The target is a MobA-like NTP transferase domain-containing protein from Beijerinckiaceae, and the binder is a small designed protein of 67 residues.

Target sequence: MLSVIVLCGFAEPVRPDAVVRTLVPLVAASVRGLVRDVILAGPQDAELGVIAEHAGCAAFESATEAAALRDAIAAARSADLMILIAGHVPQAGFFEEIEDLLNMRGSADQSGRVLKTAPVTFYERICPALAPVVGIIASQSRCAKIKIESFQQLRRAVDARKSLRARLQSIMGRPN

Starting binder sequence: NRVSQFFHLIKLFLPLSKAKSSKSKKFAEEFERKLEKIEKEAEEKGMSPEETAERVTDLYEKFLEKQ

Backbone model:
Amino acid sequence: MLSVIVLCGFAEPVRPDAVVRTLVPLVAASVRGLVRDVILAGPQDAELGVIAEHAGCAAFESATEAAALRDAIAAARSADLMILIAGHVPQAGFFEEIEDLLNMRGSADQSGRVLKTAPVTFYERICPALAPVVGIIASQSRCAKIKIESFQQLRRAVDARKSLRARLQSIMGRPN
Amino acid sequence: NRVSQFFHLIKLFLPLSKAKSSKSKKFAEEFERKLEKIEKEAEEKGMSPEETAERVTDLYEKFLEKQ
Repeated sequence: MLSVIVLCGFAEPVRPDAVVRTLVPLVAASVRGLVRDVILAGPQDAELGVIAEHAGCAAFESATEAAALRDAIAAARSADLMILIAGHVPQAGFFEEIEDLLNMRGSADQSGRVLKTAPVTFYERICPALAPVVGIIASQSRCAKIKIESFQQLRRAVDARKSLRARLQSIMGRPN
Repeated sequence: NRVSQFFHLIKLFLPLSKAKSSKSKKFAEEFERKLEKIEKEAEEKGMSPEETAERVTDLYEKFLEKQ
């Protein structure tokens, strides 16, 4: 099972409806027993409390991304952790691949995975490795040992060399 | 209950959607009516949490496609 941390509004501002849209598939996965807990982490003005209450999530609001991540990682209930930037929605097959990964390895401790958006630019379609990293899967214990400065520093320090094959669709900047 | 939290989250989405346009308000009211139907059926028939979440997710995705 996974603990999922959703980073809300540090990388770029995120509207409440985008946070909810990010959460829907995660809470659905929790109903199905793949996700143990979901944790929201955001800046102090992110207004996550109402959303967290409705979703049955913990919420951590801090002045810095580093502090919010440290609190969320410490609160996570599973040994396998996913950190996801809000505004990115799993495509088909995403949770099936994660389930296979966790069952095959017994945990994510062998090596983490990076989570990437679907390629959308010409350069990303030619070289899929250029697609933005919007999350990671890693062990909670490994993340807890790192002196966290930011999400980007954390993902590099975890040294996750492989990406999940399933991608995420960005909903940031989409009209309506 | 985790299914109840899922319903609460989906219902929170409706006010956010209704604020966008009068067209969105009409679709959100139709979605709300269909959501209430699923919730009632789940309670009366004792639908599994997994079946209930699947039905609601399918409805939600169809609603997003109409936007």

Every structure and every binding outcome below is computed, and no measured affinity stands behind any of them.

## Trial 1: Leu9 to glutamine

Looking at glutamine in place of Leu9, the predicted binding verdict is unfavorable, a plain step down from the incumbent, which here is the starting design. Residue 9 lies in the binder's first helix. Neither version settles into a pose that can be trusted, so the contacts cannot explain the result. Glutamine does swap a greasy side chain for a polar one, which may be part of the cost. Leu9 stays.

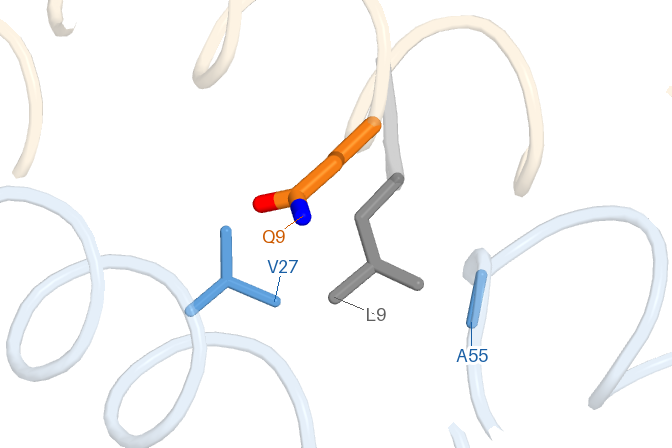
Glutamine in place of Leu9 near target residues Val27 and Ala55, with the old side chain in gray, the new one in orange, the target's residues in blue, and the old binder laid onto the new pose. Throughout, dashed lines are the polar contacts of just the one model drawn; the description keeps to bonds found in a majority of the models.

## Trial 2: His8 to arginine

The way I see it, arginine in place of His8 is a large predicted gain for binding, and it becomes part of the incumbent. The histidine, also in the first helix, had no reliable placement against the target. The arginine does: it lies against the target's His54. A longer, more flexible polar side chain probably suits this spot better than a compact ring, though without a trustworthy earlier pose the comparison is loose.

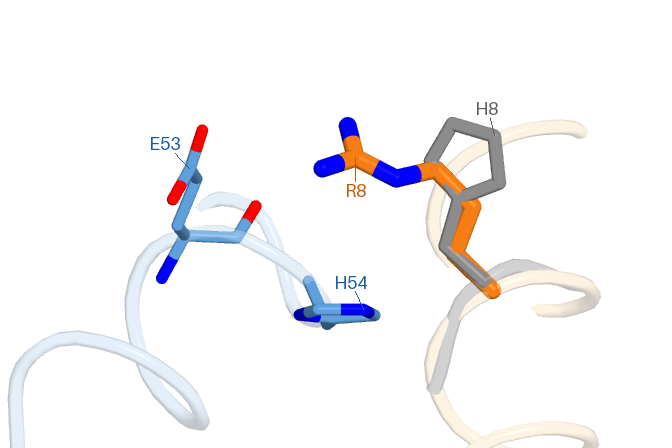
Arginine in place of His8, shown with target residues Glu53 and His54.

## Trial 3: Arg8 to valine, Leu12 to histidine, Pro49 to glutamate

Once valine replaces Arg8, histidine replaces Leu12 and glutamate replaces Pro49, the modelled interaction with the target is badly undermined. In the incumbent, Arg8 rests on the target's His54, and Leu12, one helical turn further along, covers Val20, Ile51 and His54. Pro49, in the third helix, only grazes Val31. The triple mutant has no dependable pose, so none of these contacts can be counted on. Putting a polar ring where Leu12 met largely nonpolar neighbors may hurt, but the three changes cannot be separated. The incumbent stands.

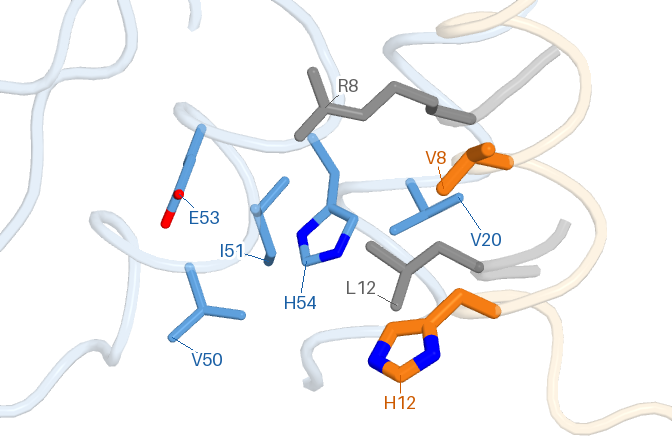
Histidine in place of Leu12 and valine in place of Arg8, with target residues Val20, Val50, Ile51, Glu53 and His54.

## Trial 4: Val3 to tyrosine

Tyrosine in place of Val3 is strongly unfavorable for predicted binding. Val3 sits near the start of the first helix, where its small, greasy side chain lies against the target's Val31. With tyrosine there, the model no longer gives a placement worth trusting. The likeliest reason is size: a bulky aromatic ring is a lot to fit where a small side chain was sitting. Val3 is kept.

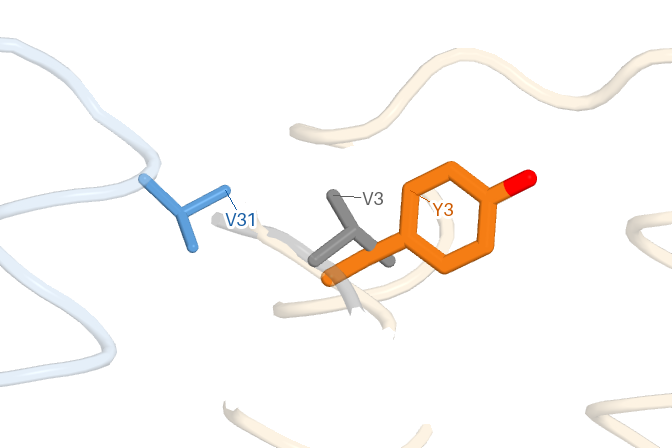
Tyrosine in place of Val3, shown with target residue Val31.

## Trial 5: Arg8 to glutamine

Summary for glutamine in place of Arg8: a neutral change, by prediction. The arginine lies against the target's His54, and the glutamine does the same. Glutamine carries no charge, so a positive charge at position 8 does not seem essential; a fairly long polar side chain appears to be enough. With no advantage to show, the mutation is not carried forward, and Arg8 remains.

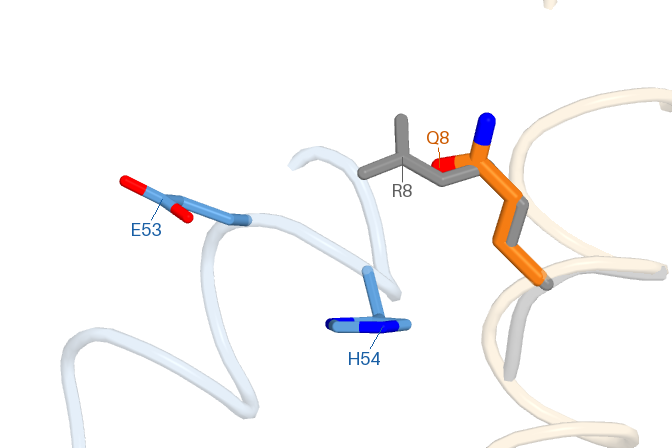
Glutamine in place of Arg8, shown with target residues Glu53 and His54.

## Trial 6: Arg2 to alanine, Leu9 to arginine, Leu12 to valine

In silico, the affinity of the variant with alanine in place of Arg2, arginine in place of Leu9 and valine in place of Leu12 declines sharply relative to the incumbent. All three positions are in the first helix. Arg2 hydrogen-bonds to the target's Ser30 and to the backbone of Arg36, and also touches Val31. Leu9 is buried among Val20, Leu23, Val24, Val27 and Ala55, while Leu12 covers Val20, Ile51 and His54. The variant keeps no reliable pose. A charged group in Leu9's greasy surroundings is a plausible culprit, but the trial cannot assign blame. Nothing is carried forward.

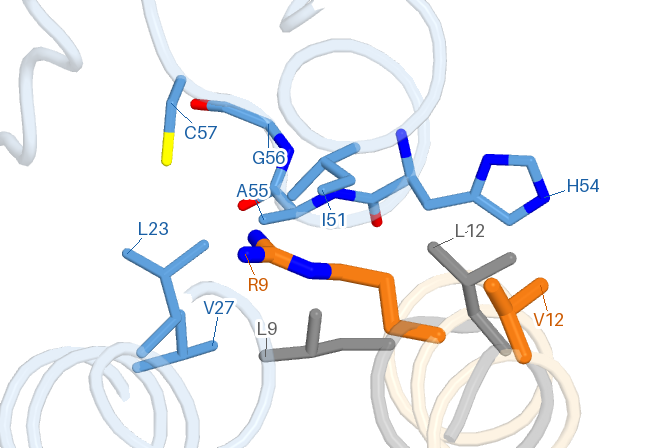
Arginine in place of Leu9 and valine in place of Leu12, laid onto the earlier design's pose, with target residues Leu23, Val27, Ile51, His54, Ala55, Gly56 and Cys57.

## Trial 7: Arg2 to methionine, Leu12 to methionine, Glu50 to phenylalanine

Looking at methionine in place of both Arg2 and Leu12, with phenylalanine in place of Glu50, the predicted binding verdict is clearly unfavorable, a large loss. Arg2 gives up the side chain that hydrogen-bonds to the target's Ser30 and the backbone of Arg36. Leu12 had been covering Val20, Ile51 and His54, and Glu50, in the third helix, had only light contact with Val31 and Arg32. No trustworthy pose remains. Methionine cannot replace arginine's charge or hydrogen bonds, which may matter here, but the three effects stay tangled. The incumbent is unchanged.

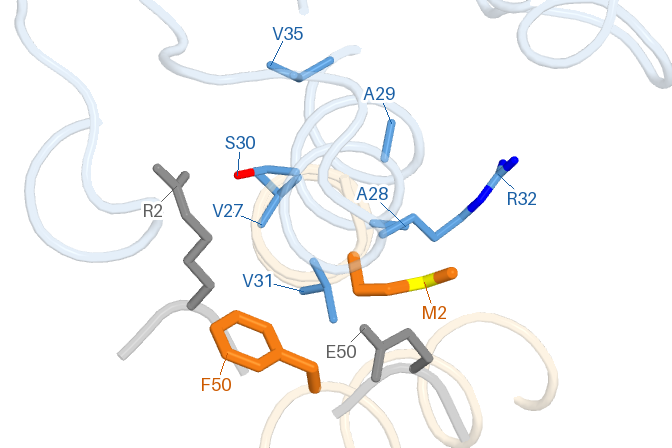
Methionine in place of Arg2 and phenylalanine in place of Glu50, laid onto the earlier design's pose, with target residues Val27, Ala28, Ala29, Ser30, Val31, Arg32 and Val35.

## Trial 8: Gln5 to asparagine

The way I see it, asparagine in place of Gln5 is a large predicted gain for binding, and it joins Arg8 in the incumbent. Both side chains, in the first helix, sit against the target's Ala55 and Gly56, so the direct contacts look the same. The visible difference is at Arg2, which now also hydrogen-bonds to the backbone of Ser30 and Val35. The shorter amide may let the helix settle slightly better, but the contacts only hint at this.

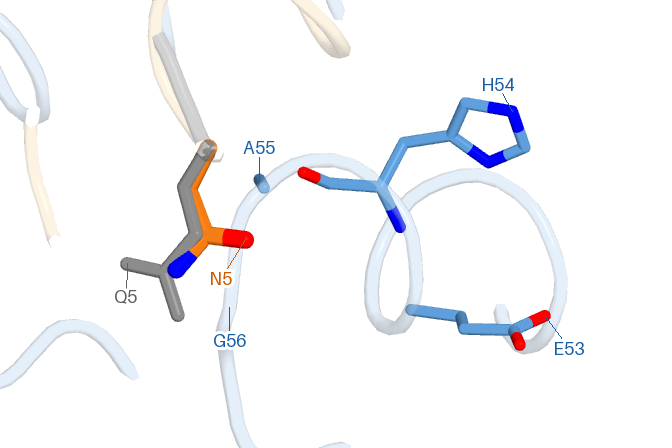
Asparagine in place of Gln5, shown with target residues Glu53, His54, Ala55 and Gly56.

## Trial 9: Asn5 to threonine

Once threonine replaces Asn5, the modelled interaction with the target is undermined, a plain loss. Asparagine touches both Ala55 and Gly56; threonine keeps Ala55 but loses Gly56. Leu12 picks up contact with the target's Val20, which does not make up the difference. Threonine lacks the amide group that asparagine offers, and that may be what this site misses. Asn5 stays.

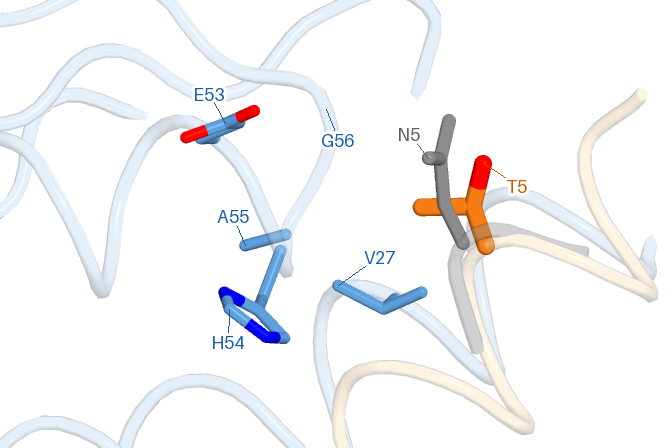
Threonine in place of Asn5, with target residues Val27, Glu53, His54, Ala55 and Gly56.

## Trial 10: Ala53 to isoleucine

Isoleucine in place of Ala53 is neutral for predicted binding. Residue 53 is in the third helix, where alanine lies against the target's Val31. The larger isoleucine keeps that contact and reaches Ala28 as well. The extra greasy contact brings no predicted benefit, and the contacts do not say why. Ala53 is retained.

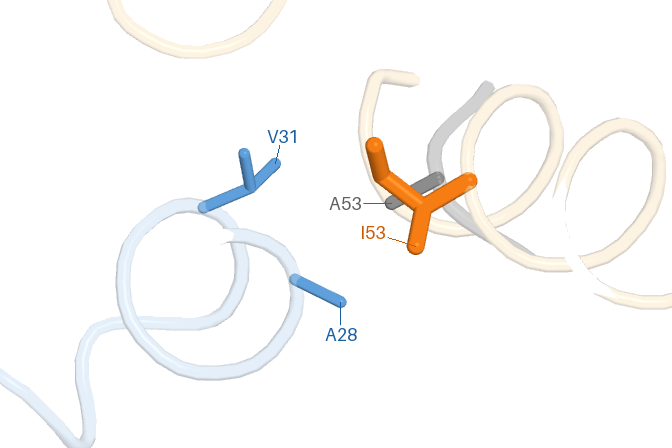
Isoleucine in place of Ala53, shown with target residues Ala28 and Val31.

## Trial 11: Arg2 to proline

Summary for proline in place of Arg2: a plain setback, by prediction. Arg2 hydrogen-bonds to Ser30 and to the target backbone at Ser30, Val35 and Arg36, while also lying against Ser30 and Val31. Proline keeps only the contact with Val31. Its side chain has neither charge nor hydrogen-bonding groups, which probably accounts for much of the loss. This is the first time position 2 has been changed alone, and Arg2 holds its place.

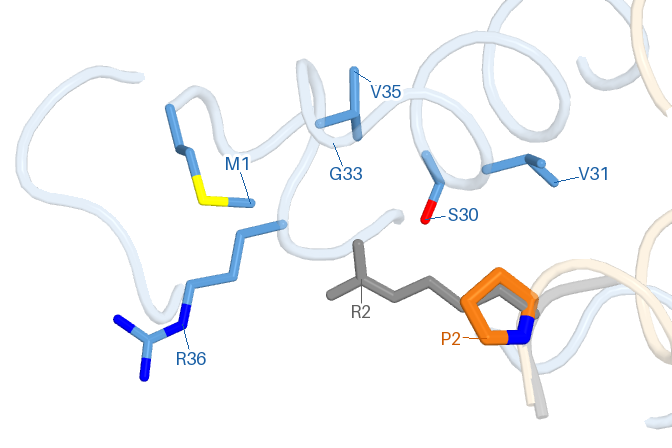
Proline in place of Arg2, with target residues Met1, Ser30, Val31, Gly33, Val35 and Arg36.

## Trial 12: Val3 to alanine

In silico, the affinity of the variant with alanine in place of Val3 falls far below that of the incumbent. Valine lies against the target's Val31; with alanine, no reliable pose is left. Tyrosine at this position fared just as badly, so the site appears to reject both extremes of size. Alanine is probably too small to cover Val31 well. Val3 remains.

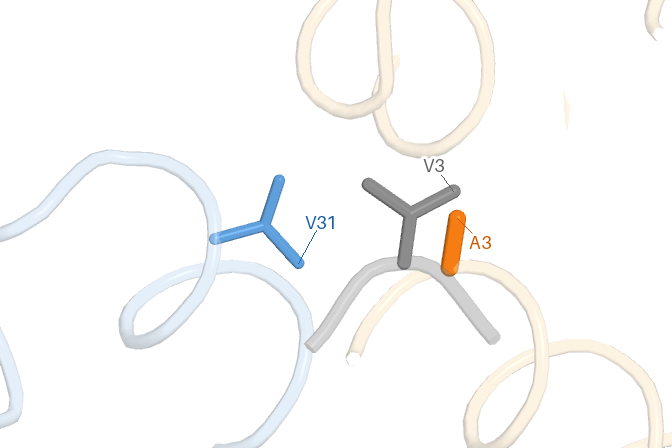
Alanine in place of Val3, shown with target residue Val31.

## Trial 13: Leu9 to valine

Looking at valine in place of Leu9, the predicted binding verdict is strongly unfavorable. Leucine touches Val20, Leu23, Val24, Val27 and Ala55; valine holds on to only Leu23, Val27 and Ala55. Elsewhere Asn5 loses Gly56 and Leu16 loses Pro16, while Phe6 gains Val31 and Leu12 gains Val20. Valine is just as greasy but shorter, so reach seems to matter here as well as nonpolar character. Leu9 is kept.

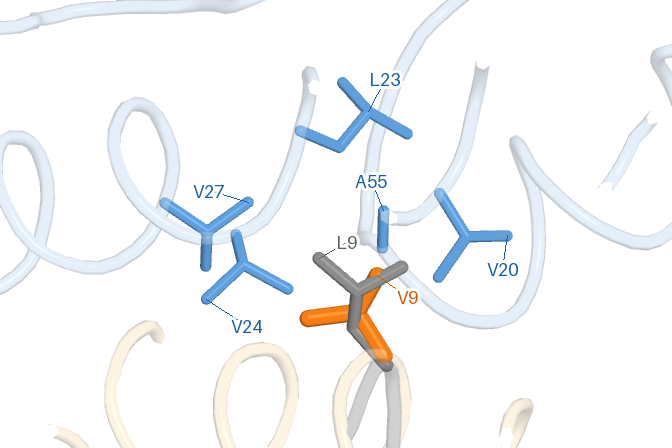
Valine in place of Leu9, with target residues Val20, Leu23, Val24, Val27 and Ala55.

## Trial 14: Leu16 to tyrosine, Ala53 to valine, Thr57 to glutamate

The way I see it, tyrosine in place of Leu16, valine in place of Ala53 and glutamate in place of Thr57 are together a plain predicted gain for binding, and all three enter the incumbent. Tyr16, late in the first helix, touches the target's Pro16 and Asp17, as leucine did. In the third helix, Val53 adds Ala28 to the existing contact with Val31, and Glu57 sits on Ala28 and forms a salt bridge with Arg32, where threonine made only slight contact. Asn5 also gains a hydrogen bond to the backbone of His54, Arg8 a salt bridge with Glu53, and Leu12 contact with Val20. The opposite charges of Glu57 and Arg32 may help, but the credit cannot be divided.

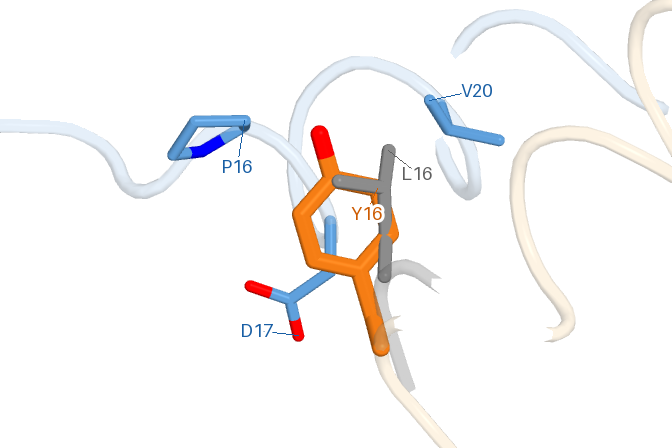
Tyrosine in place of Leu16, shown with target residues Pro16, Asp17 and Val20.

## Trial 15: Val3 to leucine, Phe6 to tyrosine, Phe13 to aspartate

Once leucine replaces Val3, tyrosine replaces Phe6 and aspartate replaces Phe13, the interaction with the target is predicted to be preserved at the incumbent's level. All three lie in the first helix. Leu3 has only faint contact with Val31, and Tyr6 keeps Val27 and Ala28 but loses Val24. Asp13 gives up Asp17 and Val20 yet forms a salt bridge with Arg21, as their opposite charges would allow. Leu64 gains Arg21, while Arg8 loses its salt bridge with Glu53 and Glu57 its contact with Ala28. Gains and losses may be offsetting one another. The incumbent stays as it was.

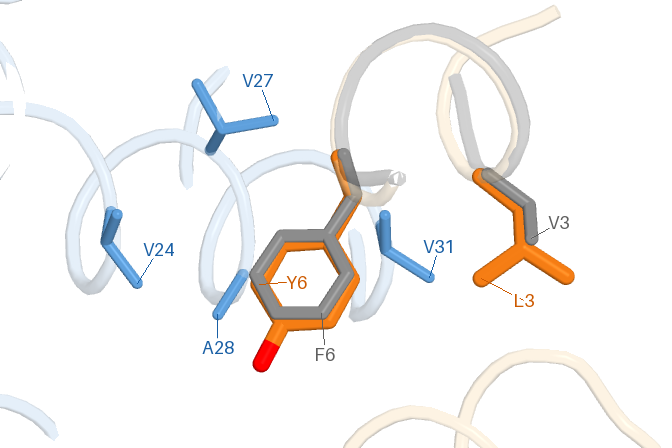
Tyrosine in place of Phe6 and leucine in place of Val3, with target residues Val24, Val27, Ala28 and Val31.

## Trial 16: Tyr16 to asparagine

Asparagine in place of Tyr16 is strongly unfavorable for predicted binding. The tyrosine lies against the target's Pro16 and Asp17, and the asparagine holds no lasting contact with the target. Arg2 also loses Val31, and Asn5 its hydrogen bond to the backbone of His54. A small polar side chain probably cannot replace the broad surface of an aromatic ring. Tyr16 stays.

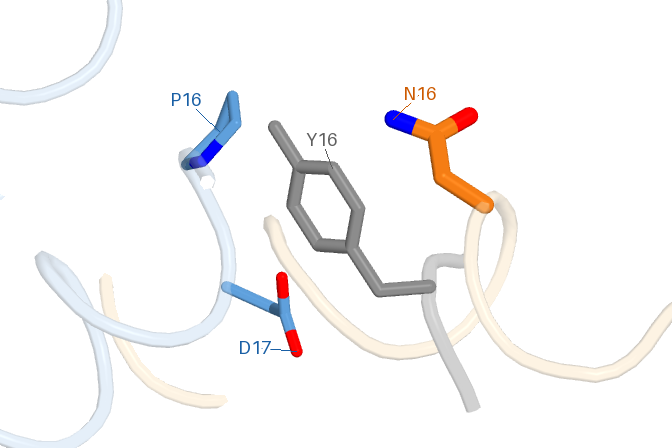
Asparagine in place of Tyr16, shown with target residues Pro16 and Asp17.

## Trial 17: Arg8 to lysine

Summary for lysine in place of Arg8: a neutral change, by prediction. Arginine forms a salt bridge with the target's Glu53 and lies against His54; lysine keeps only His54. Arg2 also loses its contact with Val31. Since uncharged glutamine was equally well tolerated earlier, the salt bridge is probably not what position 8 depends on. Arg8 is retained.

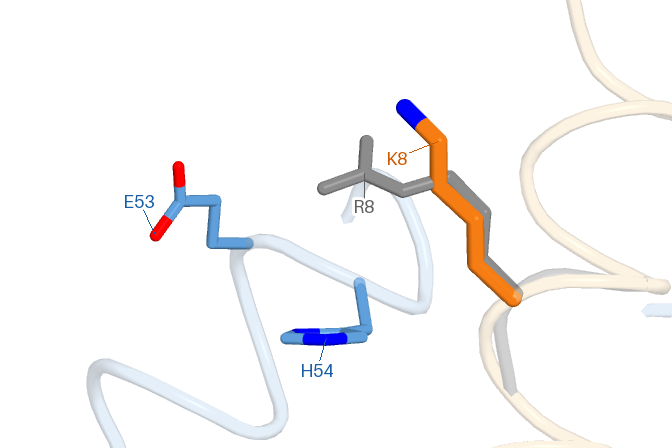
Lysine in place of Arg8, shown with target residues Glu53 and His54.

## Trial 18: Tyr16 to arginine

In silico, the affinity of the variant with arginine in place of Tyr16 drops far below the incumbent's. Like asparagine, arginine finds no stable contact with the target, so Pro16 and Asp17 are left uncovered. Asn5 loses its hydrogen bond to the backbone of His54, and Leu12 loses Val20. Arginine is long and its charge is opposite to Asp17's, yet neither rescues the site, which suggests that it favors a less polar side chain. Tyr16 remains.

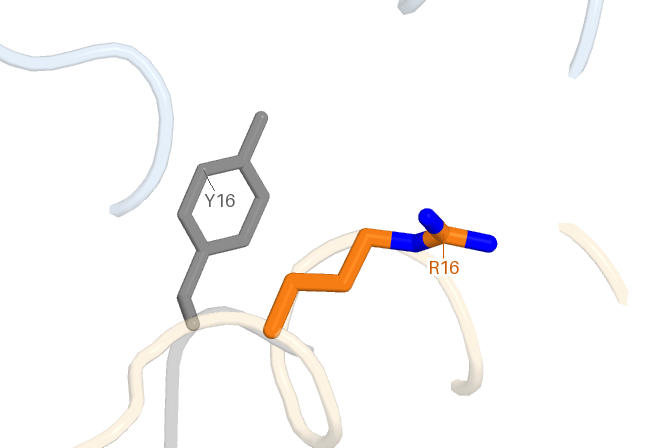
Arginine in place of Tyr16, with the old binder laid onto the new pose and no target residue close enough to be drawn.

## The overall best

The best design is the one reached in trial 14. It differs from the start by Asn5, Arg8, Tyr16, Val53 and Glu57, and is predicted to bind far better.

Final binder sequence: NRVSNFFRLIKLFLPYSKAKSSKSKKFAEEFERKLEKIEKEAEEKGMSPEETVERVEDLYEKFLEKQ

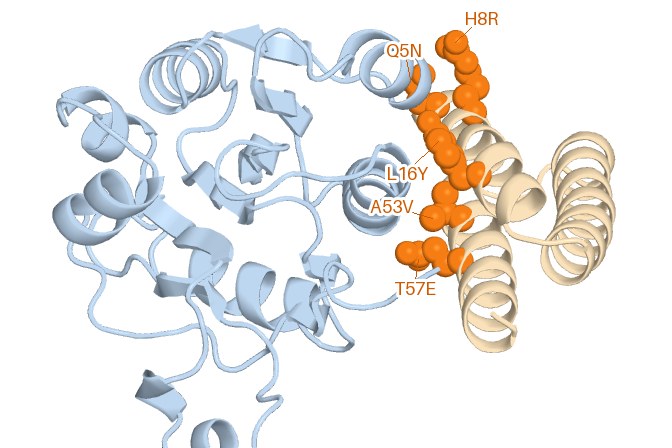
The whole final complex, with the target in pale blue, the binder in pale orange, and the side chains that differ from the start as orange spheres.

## What this target wants from a binder

The predictions favor a first helix with a greasy face against the target's Val20, Leu23, Val24, Val27 and Ala55. Leu9 is its center: glutamine and the shorter valine both cost binding there. Leu12 probably belongs to the same core, though it was only ever changed alongside other residues. Position 3 wants a mid-sized aliphatic side chain over Val31, since alanine and tyrosine both fail; leucine passed only in company.

Around that core, polar groups have specific places. Position 2 favors arginine, which hydrogen-bonds around Ser30 to Arg36. Position 5 favors asparagine over glutamine or threonine. Position 8 accepts arginine, lysine or glutamine against His54, so length and polarity seem to matter more than charge. Position 16 calls for tyrosine or perhaps leucine over Pro16 and Asp17, not asparagine or arginine.

The third helix plays a supporting part. Small or medium greasy side chains suit position 53, and glutamate at 57 can pair with Arg32, though its own share of the gain is unknown. The things to avoid are polar or shortened side chains at position 9, extremes of size at position 3, and the loss of arginine at position 2.